# Shaping a nanobody against a DUF1840 protein

The target was a DUF1840 domain-containing protein from Burkholderiaceae: MIHQFQTKNAAPVIMLDDLTHRIFNAIGRPFENQGIFLPEQIPGYIERLQAAINAEQNSATSSSASDDDDQSAGLSPLGRRAYPFLELLRRAQESQEPVIWGT

The starting binder was a nanobody (VHH): QLQLQESGPGLVKPSETLSLTCTVSGGSVSNSNYLWGWIRQPPGKGLEWIGHIYSSGRPYYNPSLENRVTISVDTSKNQFSLKLSSVTAADTAVYYCARIALEEEPGHEAFVRGQGTLVTVSS

The site included a helical stretch of the target containing Pro39, Glu40, Gln41, Tyr45 and Arg48, a strand carrying Gly35 and Ile36, and loop residues such as Arg29, Pro30, Glu32, Gln34, Leu38 and Gln96.

All structures and binding outcomes described here were computed, not measured. Residues are numbered sequentially along each chain, rather than by an antibody scheme. Each step made one mutation in the best design so far and was compared with that design.

## Step 1: Leu35Ala

Leu35 lay in the binder's first complementarity-determining region, CDR1. Its contacts were unknown, because the starting design could not be placed reliably on the target.

The alanine variant outperformed the start in silico and became the best design so far. Ala35 only grazed target Leu38, so direct contact hardly explains the gain. Removing bulk may have let neighboring residues settle against the target.

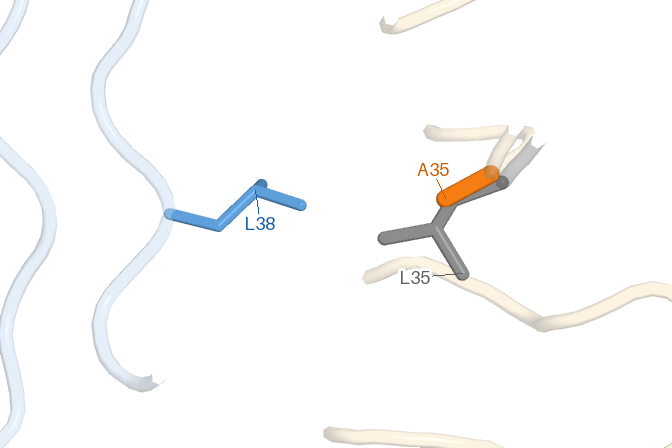
Leu35Ala beside target Leu38, with the old side chain in gray, the new one in orange and the target in blue. Only one of the repeated predictions is pictured each time, with dashes for its possible hydrogen bonds; some don't hold up in repeat predictions, and the text doesn't count them.

## Step 2: Glu104Asp

In CDR3, binder Glu104 rested against target Arg29 and Pro30, hydrogen-bonded to Tyr45 and formed a salt bridge with Arg48. Aspartate shortened it by one carbon.

Predicted affinity held about level, and glutamate stayed. Asp104 kept the bonds to Tyr45 and Arg48 and added a salt bridge to Arg29, while binder Phe111 lost its backbone hydrogen bond to target Glu32. These changes may have offset each other.

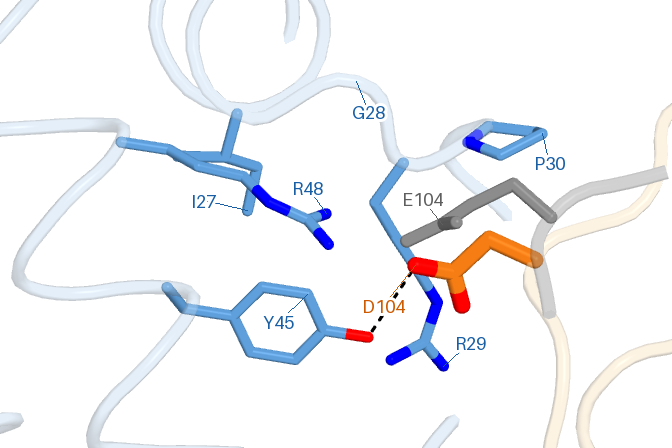
Glu104Asp among target Arg29, Pro30, Tyr45 and Arg48.

## Step 3: His52Ile

Binder His52, in CDR2, lay against target Leu38 and hydrogen-bonded to Glu40. Isoleucine replaced its polar ring with a branched hydrocarbon.

This was a poorer predicted binder and was set aside. No dependable binding arrangement emerged. Histidine probably suited this spot because it could both cover a nonpolar neighbor and bond to a carboxylate, whereas isoleucine could only do the former.

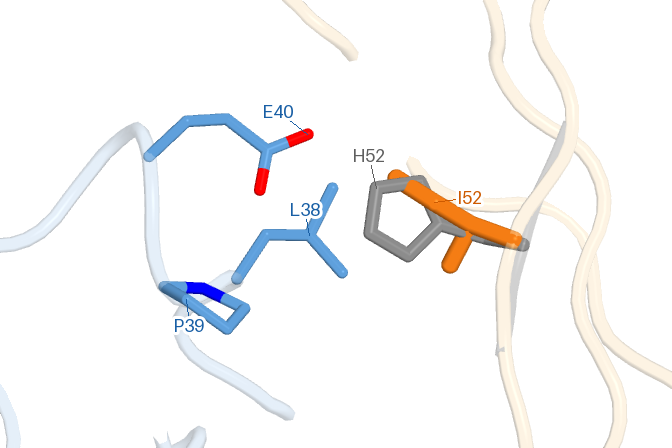
His52Ile laid onto the earlier design's pose, near target Leu38, Pro39 and Glu40.

## Step 4: Tyr54Glu

Tyr54, also in the binder's CDR2, leaned on target Glu40 and shared a hydrogen bond with it.

With glutamate there, the design performed much as before in silico, so tyrosine remained. Glu54 brought a negative charge close to that of Glu40, which is normally unfavorable. A new contact between binder Tyr60 and Glu40 may have compensated, or position 54 may simply have mattered little.

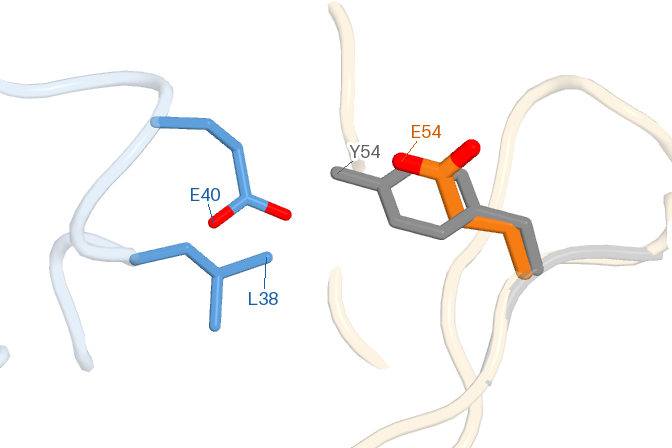
Tyr54Glu with target Leu38 and Glu40.

## Step 5: Glu104Leu

Leucine removed the carboxylate through which binder Glu104 bonded to target Tyr45 and Arg48, leaving a nonpolar side chain.

Predicted affinity scarcely moved, and the mutation was not kept. Leu104 still lay against target Arg29 and Pro30 but made neither polar bond. Those bonds apparently offered little net benefit, perhaps because charged groups must shed water to form them.

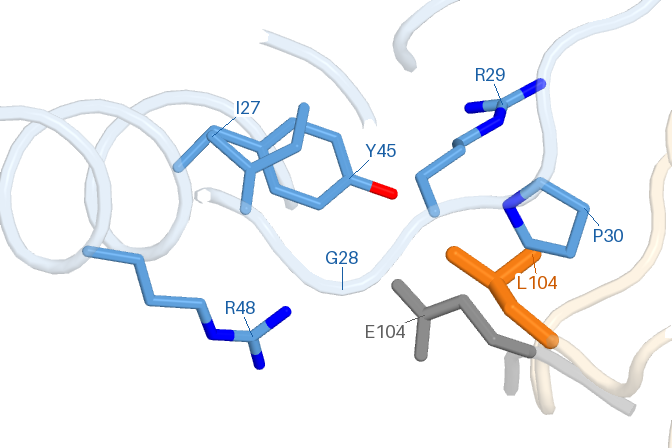
Glu104Leu near target Arg29, Pro30, Tyr45 and Arg48.

## Step 6: Phe111Arg

Binder Phe111, in CDR3, covered target Gln34, Gly35 and Ile36, while its backbone hydrogen-bonded to Glu32. Arginine introduced a long, positively charged side chain.

Predicted affinity fell sharply, and phenylalanine was retained. The variant had no well-defined position on the target. Because glycine lacks a side chain, Gly35 probably offered a flat patch that suited an aromatic ring much better than a charged group.

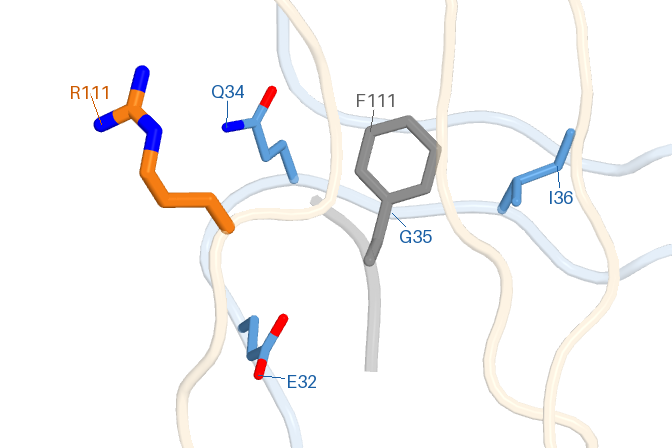
Phe111Arg overlaid on the earlier design's pose, with target Glu32, Gln34, Gly35 and Ile36.

## Step 7: Tyr60Phe

In CDR2, binder Tyr60 sat against target Pro39 and hydrogen-bonded to Gln96. Phenylalanine removed only its hydroxyl group.

The result was a comparable predicted binder and was not carried forward. Phe60 merely brushed target Glu40, suggesting that neither the Gln96 bond nor the Pro39 contact was essential.

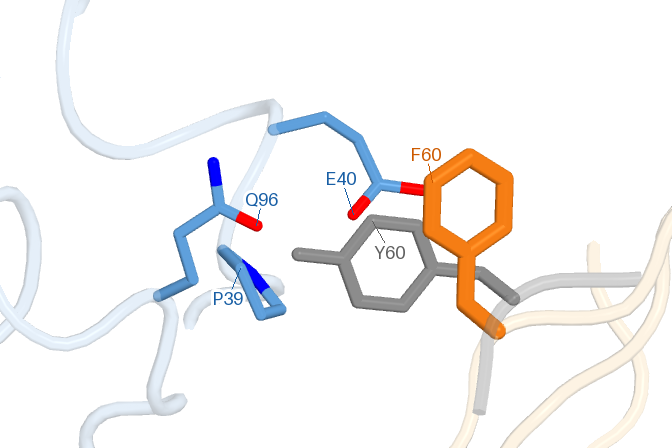
Tyr60Phe beside target Pro39, Glu40 and Gln96.

## Step 8: Glu104Gln

Glutamine preserved the shape of binder Glu104 but neutralized the group that engaged target Tyr45 and Arg48.

The two designs were about even in silico, and glutamate again stayed. Like leucine, Gln104 kept the contacts with target Arg29 and Pro30 and lost both polar bonds, strengthening the inference that this position did not need a charge.

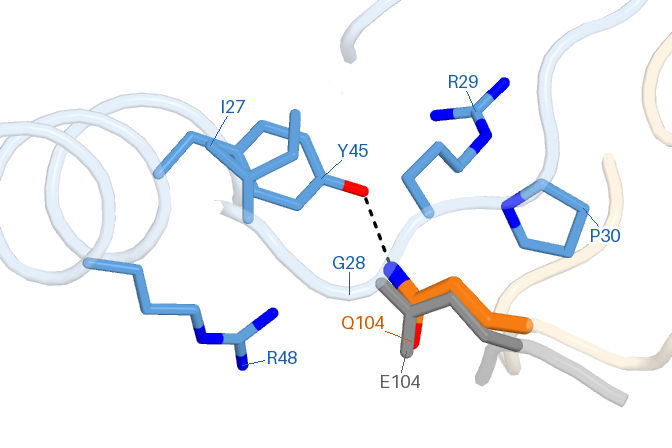
Glu104Gln with target Arg29, Pro30, Tyr45 and Arg48.

## Step 9: Leu102Tyr

Binder Leu102, in CDR3, made only glancing contact with target Leu38 and Gln41. Tyrosine supplied a larger, aromatic side chain.

Predicted affinity rose, and Leu102Tyr joined Leu35Ala in the best design so far. Tyr102 pressed against target Glu40 and Gln41 and made a backbone hydrogen bond to Gln41. Binder His52 and Tyr60 also gained close contact with Glu40. The ring probably filled space along the helix and helped seat CDR2.

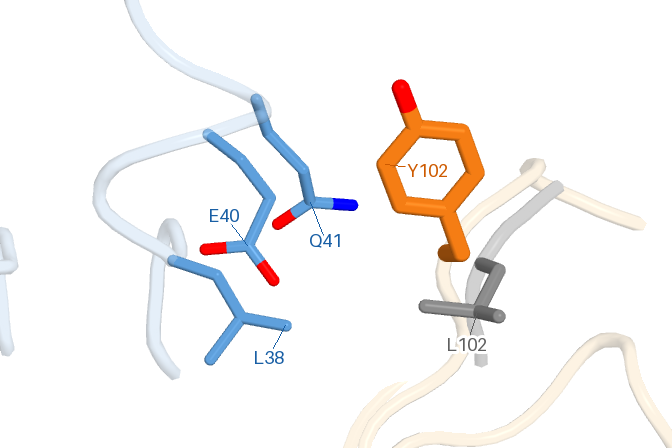
Leu102Tyr near target Leu38, Glu40 and Gln41.

## Step 10: Phe111Leu

Leucine kept the hydrophobic character of binder Phe111 but removed the ring that spanned target Gln34, Gly35 and Ile36.

The variant underperformed by a wide margin in silico and was dropped. Leu111 reached Gln34 and Gly35 but lost Ile36 and the backbone bond to Glu32. Binder Ala101 also lost its bond to target Gln41, and binder Tyr102 its contact with Glu40. New contacts from binder Asn62 and Pro63 to target Glu97 and Gln96 suggested a shifted interface. Hydrophobicity alone seemed insufficient here.

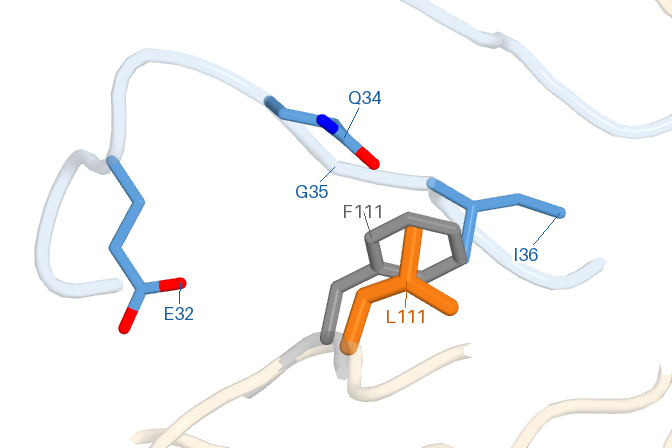
Phe111Leu beside target Glu32, Gln34, Gly35 and Ile36.

## Step 11: Tyr54Arg

Arginine put a positive charge where binder Tyr54 had touched and hydrogen-bonded to target Glu40.

Predicted affinity was essentially unchanged, and tyrosine stayed. Arg54 found no lasting partner. Binder Tyr102 traded its bond to target Gln41 for one to Glu40 and reached Leu38, while binder Glu104 lost its contacts with target Arg29 and Arg48. With either charge tolerated, position 54 appeared permissive.

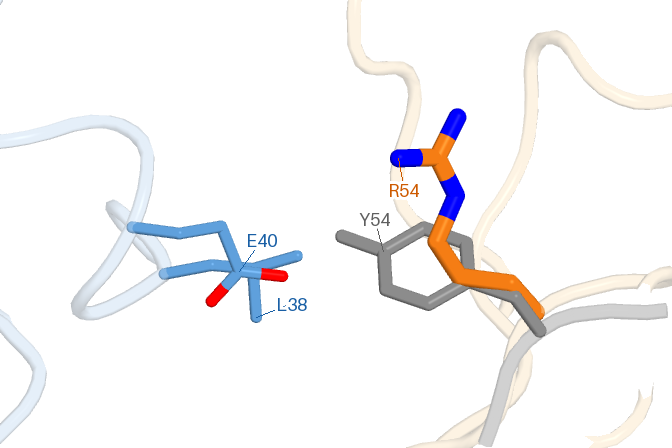
Tyr54Arg with target Leu38 and Glu40.

## Step 12: Tyr60His

Binder Tyr60 now rested on target Glu40. Histidine offered a smaller, more polar ring.

This was neither a better nor a poorer predicted binder, and it was not adopted. His60 only skimmed Glu40, and binder His52 no longer nestled against that residue. As with phenylalanine, a different ring seemed adequate despite looser contact.

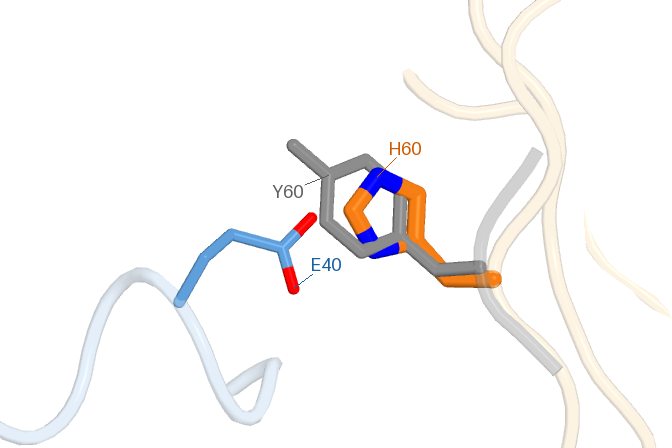
Tyr60His beside target Glu40.

## Step 13: Phe111Lys

Lysine placed a flexible, amine-tipped chain where binder Phe111 had covered target Gln34, Gly35 and Ile36.

A far poorer predicted binder resulted and was discarded. Its placement on the target was uncertain. Together with arginine and leucine, this pointed to the loss of the broad, flat ring as the shared problem.

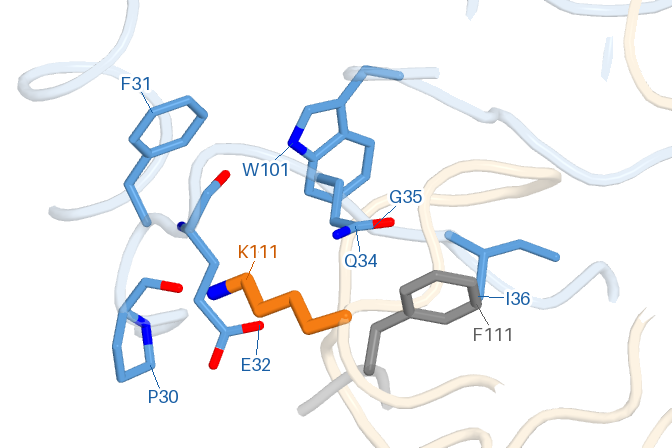
Phe111Lys laid onto the earlier design's pose, near target Glu32, Gln34, Gly35 and Ile36.

## Step 14: Tyr102Ser

Binder Tyr102 lay across target Glu40 and Gln41, with a backbone bond to the latter. Serine retained a hydroxyl but no ring.

Predicted affinity fell, so tyrosine was kept. Ser102 hardly reached Gln41, the backbone bond disappeared, and binder Glu104 lost contact with target Pro30. The ring had probably helped position the loop, which would explain how a side-chain change could remove a backbone bond.

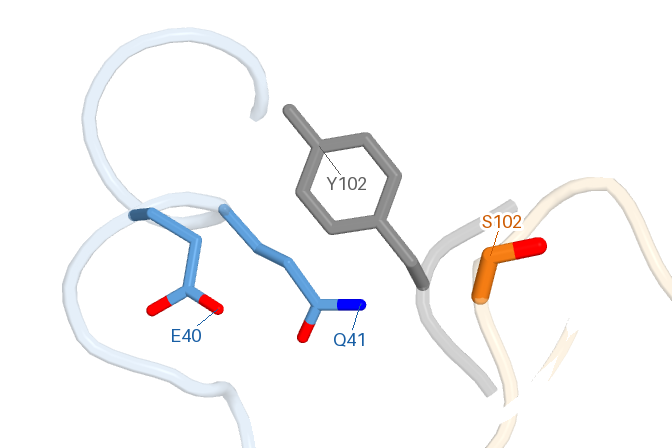
Tyr102Ser with target Glu40 and Gln41.

## Step 15: Tyr60Asp

Aspartate replaced the ring of binder Tyr60, which lay against target Glu40, with a short acidic group.

The design underperformed heavily in silico and was not kept. It could not be positioned with confidence. Loss of the ring, repulsion from Glu40, or both may have been responsible, since the tolerated phenylalanine and histidine each had a ring and no negative charge.

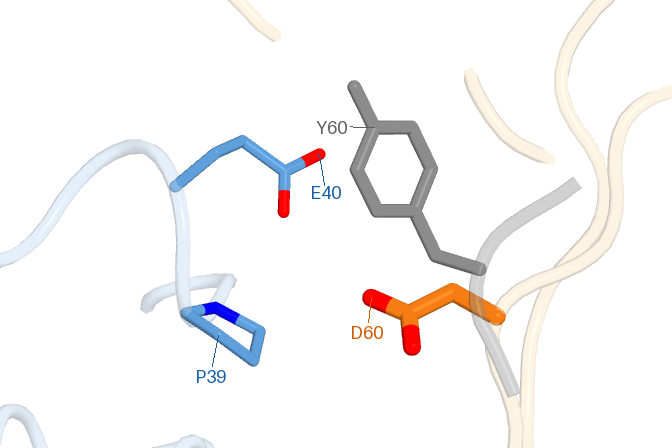
Tyr60Asp overlaid on the earlier design's pose, beside target Pro39 and Glu40.

## Step 16: Glu104Pro

Binder Glu104 still touched target Arg29 and Pro30 and bonded to Tyr45 and Arg48. Proline substituted an uncharged side chain that closes onto the backbone.

The variant was a better predicted binder and was carried forward. Pro104 kept only the Arg29 contact, while binder Pro106 now met target Pro30. Since aspartate, leucine and glutamine had made little difference earlier, the gain plausibly came from proline holding CDR3 in a suitable shape.

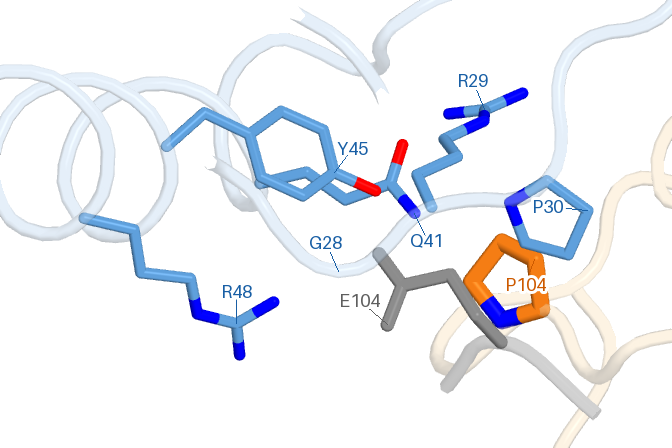
Glu104Pro among target Arg29, Pro30, Gln41, Tyr45 and Arg48.

## Leu35Ala, Leu102Tyr and Glu104Pro together

The best design overall carried these three mutations: QLQLQESGPGLVKPSETLSLTCTVSGGSVSNSNYAWGWIRQPPGKGLEWIGHIYSSGRPYYNPSLENRVTISVDTSKNQFSLKLSSVTAADTAVYYCARIAYEPEPGHEAFVRGQGTLVTVSS

It far outperformed the start in silico, and its interface was predicted with confidence. The framework also took part, with binder Trp49 against target Pro39 and Pro98, binder Leu47 against target Thr103, and binder Ser64 hydrogen-bonded to target Lys8. In CDR3, Ile100 covered target Ile36 and Leu38, Glu103 formed a salt bridge with target Arg48, and the backbones of Ala101 and Ala110 bonded to target Gln41 and Glu32, respectively. None of these binder positions was varied.

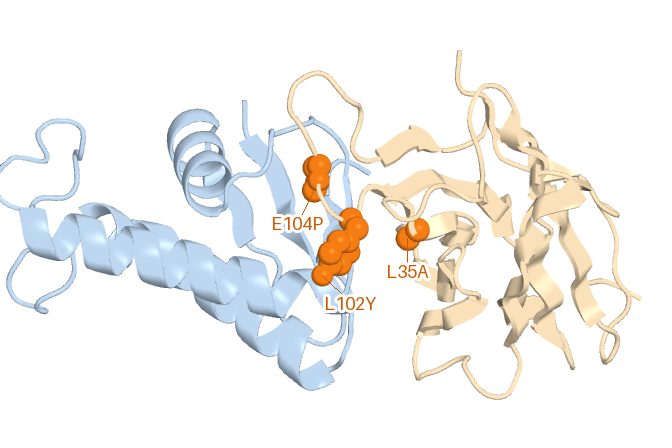
The whole final complex, with the target in pale blue, the binder in pale orange and the side chains that differ from the start as orange spheres.

## What this target wants from a binder

The predictions favored an interface carried by rings: binder Phe111 over target Gln34, Gly35 and Ile36, binder Tyr102 against target Glu40 and Gln41, and binder His52 bridging target Leu38 and Glu40. Binder position 60 accepted tyrosine, phenylalanine or histidine. The predictions also preferred a small alanine at binder position 35 and proline at 104, where a salt bridge was dispensable, while position 54 tolerated either charge.

They argued against leucine or a positive charge at binder position 111, aspartate at 60, isoleucine at 52, serine or leucine at 102, and leucine at 35. Although the site was rich in charged residues, predicted affinity seemed to depend more on fit and loop shape than on pairing charges.